Scientist: The target is a DUF4874 domain-containing protein from leotiomyceta. Where does our 66-residue minibinder sit on it?

Colleague: On a surface made mostly of loops, with some strand and a little helix. The structures and the effect of every change are inferred from computation, not measured.

Scientist: The target sequence is: MKVAGLLAFGAALQQAAAVGFTTYKQIYEGTDNSGEISYSEPDRSTTLFLYIQILPYGGDHSDIISDFKTLAQNYGSQGIAVIPRVRYGFANGTITTEPSSDILLPDVALFAGVFGNITDTIDIPVLQAGFLGEWGEWHDGPYCQARGTADTAEDLEIKGEVVKTLQTSGLKVALRYPQDHSALVNGTRAVTLHDDCIFDGGFGGTDGGTWPTDDYDYWVAYTKEVASNNTFGGEGCNNAGDATYDWSDTSALCGSEGLAAYINSFEMAYLNDETPDPFETIFFGADDDATYAECIDAIQTALEQWS

The starting binder is: MTKEEAYEKLKEAFEEEFGPMDEELQELFDMYHEEAVQLKGVTDEEYEAIMEAVLHQFEWILKKRE

In silico complex, binder last:
């Protein structure tokens, strides 16, 4: 097929921008990010999922912000969108969680402004909240508890300030957990969700899951209601821990109840194609392996339907 | 103040308030120190702020252990 762009060639394409498969990249404050700033897109990804890892030192973050702006110009000029998540951390992968609120909240406000002012340069279809907890996923940090543990009043206050501040960007903000969404924004679809542990089910799965085990069906339904036509997406976990579904079975992932069906059930607009390991087999296997071509096409078609 | 001087002062202040670091926290504190000193363009004052944030995380870890 000749350039889908002939999609209509008629300008229509513009609706085709945005999301789909994501490619994972990271930039780190206090390091040389020139390699990440230069981009060579994989042939199926149209969106970059970007960690922006910052240091908790209470500064203006001008160097990492300058790196992000240069990256945005390079990627945006190629028609690549970005889904950013800011988190605290170091380049070696050592996890650091959020500093006290007198450092955290100014950092959130600074980046909300950066993201809100960059949209003429690069499209940001969704802004993941980030900042708090391990990986910026809103668990196990000073202002966010372990999964299954109730937040304190202070936790809820700080989480609320983070969401409200990020919303000043004018972008669609996404939260990691439906319980936080319920507590902070009471089901509004003005805030969406992201699920970085699809198929792993509820709290207490191998990698902790996404939904509370108590009232599991309620929280799954809550998530679907928020996610519907609302730029919902995410990735699988590295640990396939739910014994009722085996992530390592690529024939099941490509089957009628596999990944494309899951995408359609949650109306997912984007998916990281690099995690977990079975995705690498499906998406990045041998060059001429036609075995997964129909599977990849089905998954891509499902994502494009909801983008 | 040099980064080494800040390391010692911050450790002393934390241990005065919360007790000696156990082996696990001391190893983590040293790992964070080694990473922070390798950062490009980080001033001695910024190093101190980073390590204070690390100690804030340690306070949270100690609270969780109770």
């Amino acid at each position: 097929m000749k350039v889908a762009g002939l999609l209509a060639f008629g300008a229509a394409l513009q609706q085709a921008a945005a999301v789909g498969f994501t490619t994972y990249k990271q930039i780190y404050e206090g390091t040389d990010n020139s390699g990440e700033i230069s981009y060579s897109e994989p042939d199926r990804s149209t969106t970059l999922f970007l960690y922006i890892q910052i240091l908790p030192y209470g500064g203006d973050h001008s160097d990492i912000i300058s790196d992000f702006k240069t990256l945005a110009q390079n990627y945006g000029s190629q028609g690549i969108a970005v889904i950013p998540r800011v988190r605290y951390g170091f380049a070696n992968g050592t996890i650091t969680t959020e500093p006290s609120s007198d450092i955290l909240l100014p950092d959130v406000a600074l980046f909300a402004g950066v993201f809100g002012n960059i949209t003429d340069t690069i499209d940001i279809p969704v802004l993941q909240a980030g900042f708090l907890g391990e990986w910026g996923e809103w668990h196990d940090g000073p202002y966010c508890q372990a999964r299954g543990t109730a937040d304190t009043a202070e936790d809820l206050e700080i989480k609320g300030e983070v969401v409200k501040t990020l919303q000043t960007s004018g972008l669609k903000v996404a939260l990691r957990y439906p319980q936080d969404h319920s507590a902070l924004v009471n089901g509004t679809r003005a805030v969406t969700l992201h699920d970085d542990c699809i198929f792993d089910g509820g709290f207490g799965g191998t990698d902790g899951g996404t939904w509370p085990t108590d009232d599991y069906d309620y929280w799954v339904a809550y998530t679907k209601e928020v996610a519907s036509n609302n730029t919902f997406g995410g990735e699988g976990c590295n640990n396939a821990g739910d014994a009722t579904y085996d992530w390592s079975d690529t024939s099941a992932l490509c089957g009628s109840e596999g990944l494309a069906a899951y995408i359609n059930s949650f109306e997912m607009a984007y998916l990281n194609d690099e995690t977990p390991d079975p995705f690498e087999t499906i998406f990045f296997g041998a060059d001429d392996d036609a075995t997964y071509a129909e599977c990849i096409d089905a998954i891509q078609t499902a994502l494009e339907q909801w983008s | 103040m040099t980064k080494e001087e800040a390391y010692e002062k911050l450790k002393e202040a934390f241990e005065e308030e919360f007790g000696p670091m156990d082996e696990e926290l001391q190893e983590l504190f040293d790992m964070y120190h080694e990473e922070a000193v390798q950062l490009k363009g980080v001033t001695d004052e910024e190093y101190e702020a980073i390590m204070e944030a690390v100690l804030h995380q340690f306070e949270w870890i100690l609270k969780k252990r109770e």

What does Leu39→Gln do? That binder loop leucine rests against the target's Gly30, Leu55 and Phe90.

Colleague: Predicted affinity decreases sharply, and the binder has no reliable placement. A polar amide probably suits this greasy patch poorly. The start remains our reference, the best design so far.

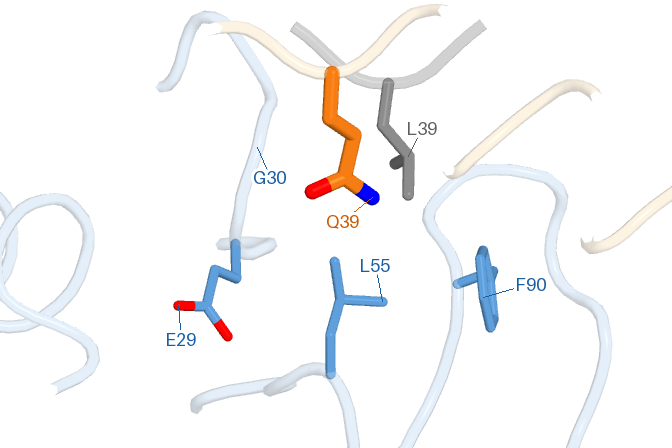
Leu39→Gln near target Gly30, Leu55 and Phe90, with the old side chain gray, the new orange and target residues blue. Each close-up shows one of several predicted models, with close polar atoms joined by dashes; the description keeps to bonds found in a majority of the models.

Scientist: And Glu35→His/Ile50→Leu? In helix 2, Glu35 touches target Phe90 and hydrogen-bonds to Asn92 and Thr94. In helix 3, Ile50 meets target Leu55, Tyr57 and Phe90.

Colleague: That variant comes out far behind in the prediction. Its position is uncertain, and either change could be responsible.

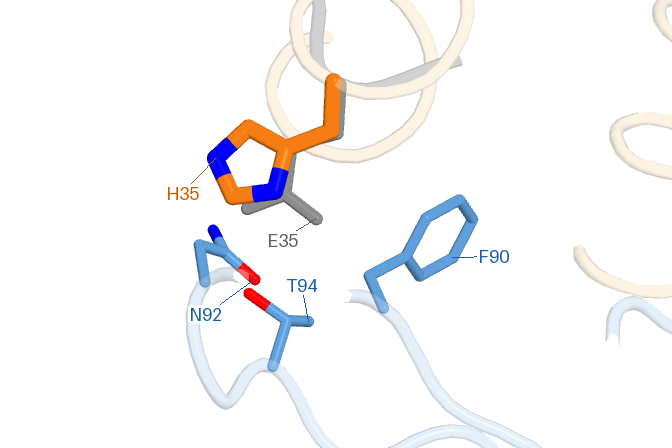
Glu35→His, overlaid on the earlier pose, near target Phe90, Asn92 and Thr94.

Scientist: What about Ala49→Leu/Lys64→Gln, in helix 3? Ala49 touches target Tyr57, and Lys64 hydrogen-bonds to target Gln145.

Colleague: It is a better predicted binder and becomes the reference. Both contacts persist, and binder His56 now reaches target Tyr143. Leucine may cover Tyr57's ring more fully, but the two changes share the credit.

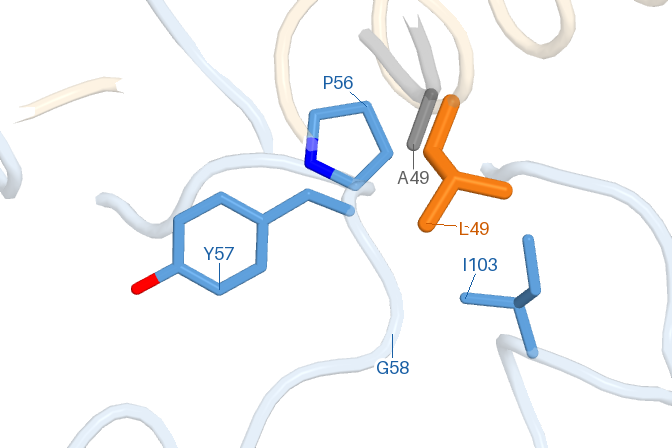
Ala49→Leu beside target Pro56, Tyr57 and Ile103.

Scientist: How does Leu39→Gln fare on this background, where the leucine contacts target Leu55 and Phe90?

Colleague: It is again far inferior by the score, with no dependable pose. The new background apparently cannot make up for losing the leucine.

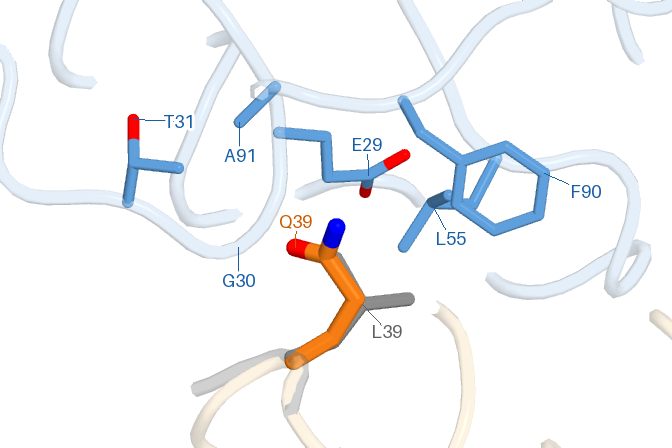
Leu39→Gln among target Gly30, Leu55 and Phe90.

Scientist: Take Leu49→Glu/Trp60→Tyr. Leu49 lies against target Tyr57. Trp60, in helix 3, covers target Asp140, Gly141 and Pro142, hydrogen-bonding to the glycine's backbone.

Colleague: Predicted affinity decreases greatly, and no clear arrangement emerges. A charge beside the target's ring or a smaller aromatic at 60 could each cost hydrophobic contact.

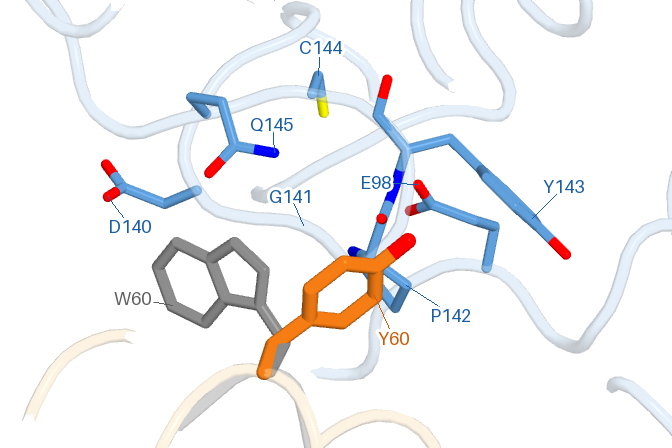
Trp60→Tyr, overlaid on the earlier pose, near target Asp140, Gly141 and Pro142.

Scientist: And Leu39→Phe/Ala53→Tyr? Leu39 meets target Leu55 and Phe90, while Ala53, in helix 3, sits against target Pro56 and Pro99.

Colleague: This is a much poorer predicted binder. Both positions keep their partners, Phe39 adds target Gly30, and Tyr53 hydrogen-bonds to target Thr97's backbone. But the binder shifts, and its His56 loses target Ser100 and Pro142. The added bulk may displace helix 3.

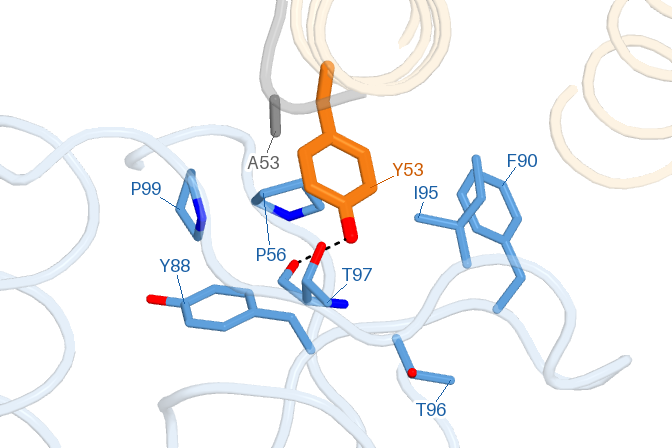
Ala53→Tyr near target Pro56, Thr97 and Pro99.

Scientist: What of Lys40→Tyr/Leu49→Ala? Loop residue Lys40 shares a backbone hydrogen bond with target Gly30, and Leu49 touches target Tyr57.

Colleague: The pair comes out far behind in the prediction, too uncertainly placed for contacts to explain why.

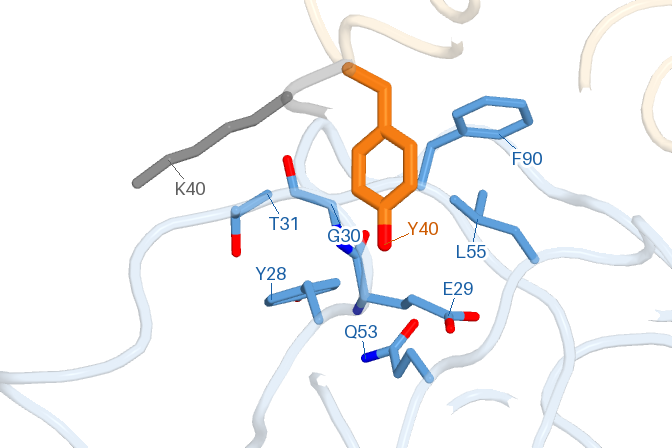
Lys40→Tyr, overlaid on the earlier pose, near target Glu29, Gly30 and Thr31.

Scientist: Consider Val42→Ala/Glu46→Gln. Val42, in the loop, only grazes target Leu55. Glu46, in helix 3, leans on target Tyr57.

Colleague: Predicted affinity increases, so both changes carry forward. Ala42 makes no lasting contact, Gln46 stays on the tyrosine, and binder Met31 picks up target Thr94. A neutral amide may suit the ring better, though neither change is isolated.

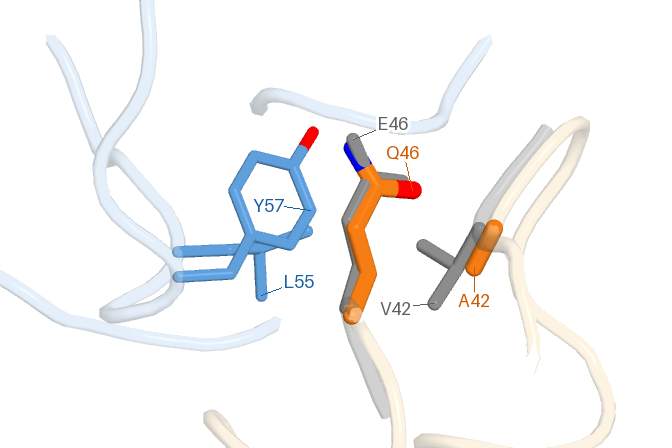
Val42→Ala/Glu46→Gln with target Leu55 and Tyr57.

Scientist: What does Glu35→Gln do? Here the glutamate touches target Phe90 and hydrogen-bonds to Asn92.

Colleague: It makes a much poorer predicted binder, with no trustworthy pose. The side chains are similar in size, so the carboxylate probably matters, perhaps as a hydrogen-bond acceptor.

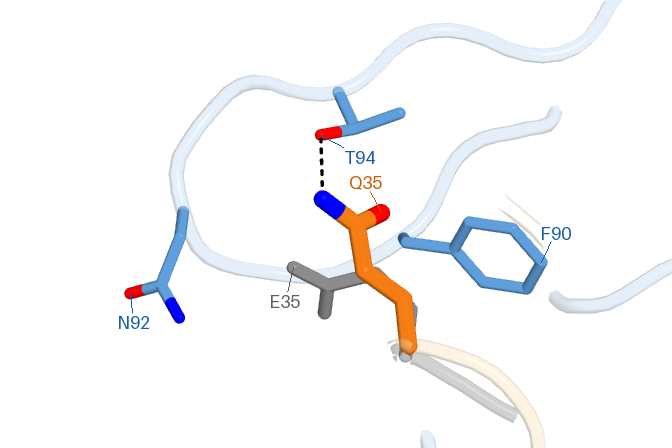
Glu35→Gln beside target Phe90, Asn92 and Thr94.

Scientist: And Leu39→Met/Gln57→Glu? Leu39 contacts target Leu55 and Phe90. Gln57, in helix 3, just brushes target Ile95, Thr96, Thr97 and Pro142.

Colleague: By the score, it is far inferior. Met39 trades target Phe90 for Gly30 and Tyr57, and Glu57 hydrogen-bonds to target Thr96. Leaving the phenylalanine, or adding negative charge near the target's acidic loops, may outweigh those gains.

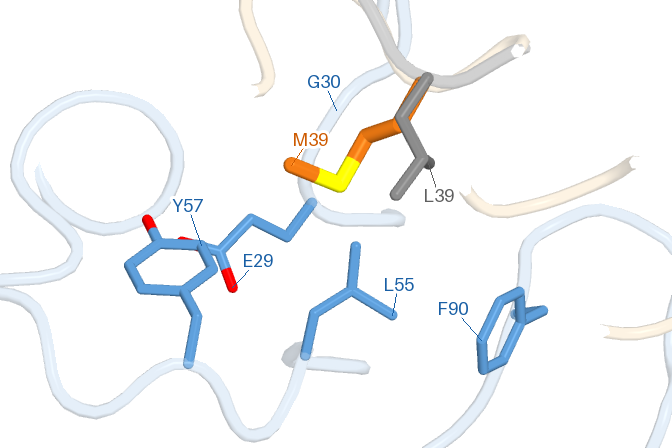
Leu39→Met among target Gly30, Leu55, Tyr57 and Phe90.

Scientist: How about Ala42→Leu, where the alanine has no consistent target partner?

Colleague: It comes out ahead in the prediction and becomes the reference. Leu42 reaches target Tyr57, so the longer side chain likely buries more of that ring.

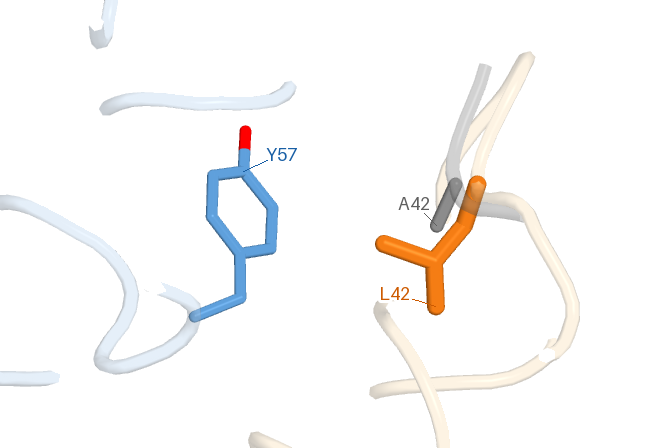
Ala42→Leu beside target Tyr57.

Scientist: Take Ile50→Phe/Trp60→His. Ile50 touches target Leu55, Pro56, Tyr57 and Phe90, and Trp60 spans target Asp140 through Pro142.

Colleague: Predicted affinity decreases steeply. Phe50 keeps only Pro56 and Phe90, while His60 keeps only Gly141, including the backbone hydrogen bond. That bond seems insufficient without the broader packing at these two positions.

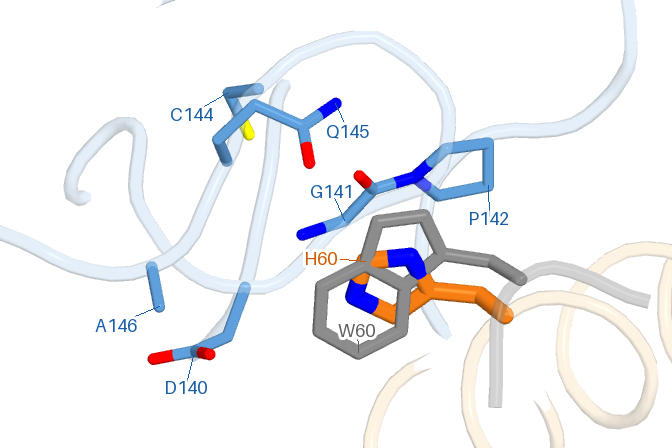
Trp60→His near target Asp140, Gly141 and Pro142.

Scientist: And Leu39→Asn, with the leucine now against target Gly30, Leu55 and Phe90?

Colleague: It is far inferior by the score. Asn39 merely skims the first two, and binder Met31 and Tyr32 lose target Thr94 and Thr96, respectively. Asparagine is probably too polar for this patch.

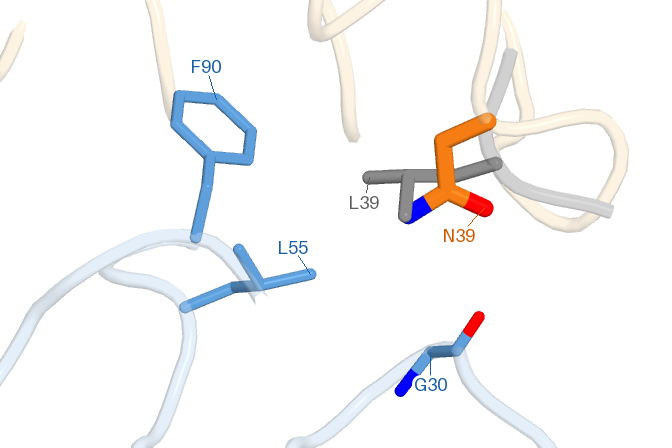
Leu39→Asn with target Gly30, Leu55 and Phe90.

Scientist: What about Glu35→Gln/Gln57→Ser? Glu35 touches target Phe90 and hydrogen-bonds to Thr94. Gln57 now hydrogen-bonds to target Thr96 and Thr97.

Colleague: The prediction puts it far behind. Gln35 still touches the phenylalanine, but those hydrogen bonds vanish and the binder moves. Serine may be too short, though Glu35→Gln was already costly alone.

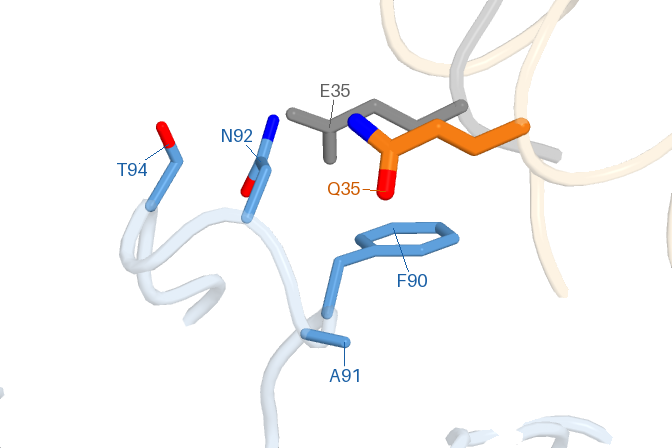
Glu35→Gln near target Phe90, Asn92 and Thr94.

Scientist: How does Leu49→Phe fare, given that leucine's contact with target Tyr57?

Colleague: It is a much poorer predicted binder. Phe49 keeps the tyrosine and adds target Ile103, yet binder Met31 and Tyr32 again lose target Thr94 and Thr96. Perhaps the rigid ring disturbs how helix 2 sits.

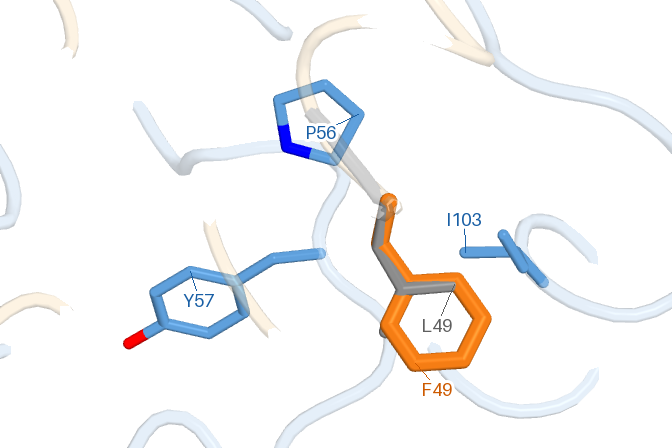
Leu49→Phe beside target Pro56, Tyr57 and Ile103.

Scientist: And His56→Tyr/Gln57→Asp? His56 contacts target Pro99, Ser100, Pro142 and Tyr143, hydrogen-bonding to the serine's backbone. Gln57 bonds to target Thr96 and Thr97.

Colleague: There is a large decrease in predicted affinity. Tyr56 swaps the serine hydrogen bond for one to target Tyr143, and Asp57 holds only target Thr97. The lost bonds or the short, acidic side chain could be responsible.

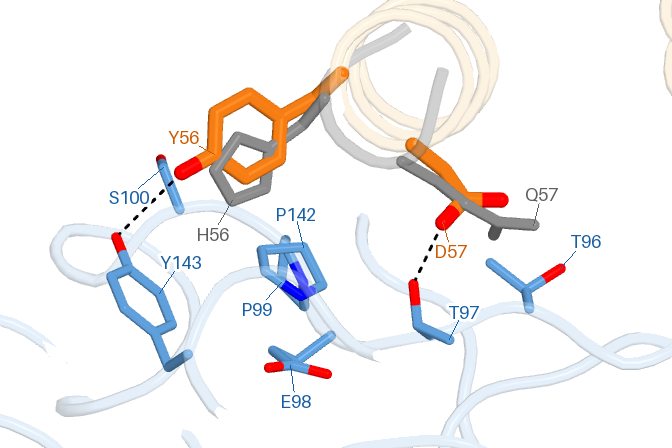
His56→Tyr/Gln57→Asp near target Thr96, Thr97, Ser100 and Tyr143.

Scientist: What of Gln57→Lys/Leu62→Met? Gln57 has those same threonine bonds, and Leu62, also in helix 3, has no regular target contact.

Colleague: It is superior by the score, and both changes stay. Lys57 lies along target Thr97, forms a salt bridge with Glu134 and hydrogen-bonds to Asp140's backbone. Binder Trp60 gains target Gln145, while Met62 finds no steady partner. Charge pairing is a plausible reason, though the lysine is never tested alone.

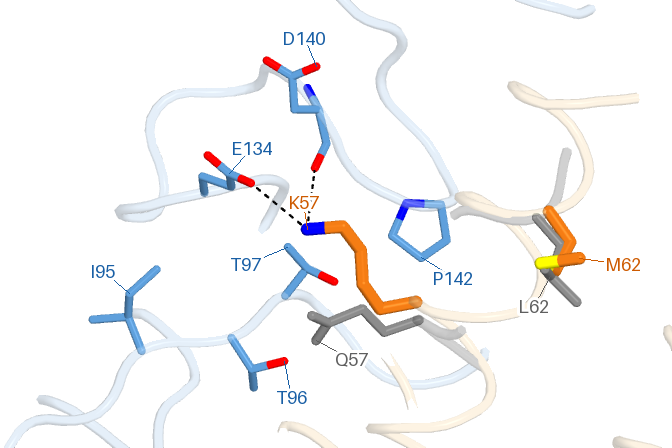
Gln57→Lys/Leu62→Met with target Thr97, Glu134 and Asp140.

Scientist: Which design is best overall?

Colleague: That one, a far better predicted binder than the start, with a confidently modelled interface. It carries Val42→Leu/Glu46→Gln/Ala49→Leu/Gln57→Lys/Leu62→Met/Lys64→Gln.

Its sequence is: MTKEEAYEKLKEAFEEEFGPMDEELQELFDMYHEEAVQLKGLTDEQYELIMEAVLHKFEWIMKQRE

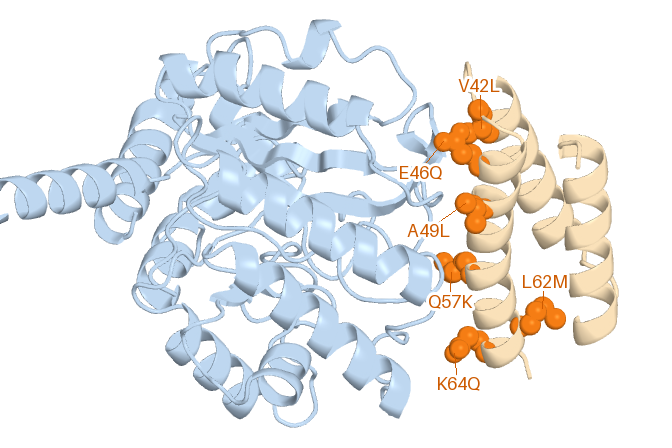
The final complex, with the target pale blue, the binder pale orange and side chains that differ from the start as orange spheres.

Scientist: So what does this target want from a binder?

Colleague: The predictions favor aliphatic side chains around the target's Leu55, Tyr57 and Phe90: leucine at binder positions 39, 42 and 49, and isoleucine at 50, with Gln46 alongside. In helix 2, Glu35 and the never-varied Tyr32 supply packing and hydrogen bonds around target Phe90 through Ile95.

Further along helix 3, the evidence comes from paired changes. It favors small Ala53, His56 bonding to the target backbone, positive Lys57 near target Glu134, and broad Trp60 across the target's Gly141 loop.

The clearest things to avoid are polar residues at 39, a neutral amide at 35 and phenylalanine at 49. Less certainly, the predictions disfavor aromatic bulk at 39, 50 or 53, acids at 57 and smaller rings at 60.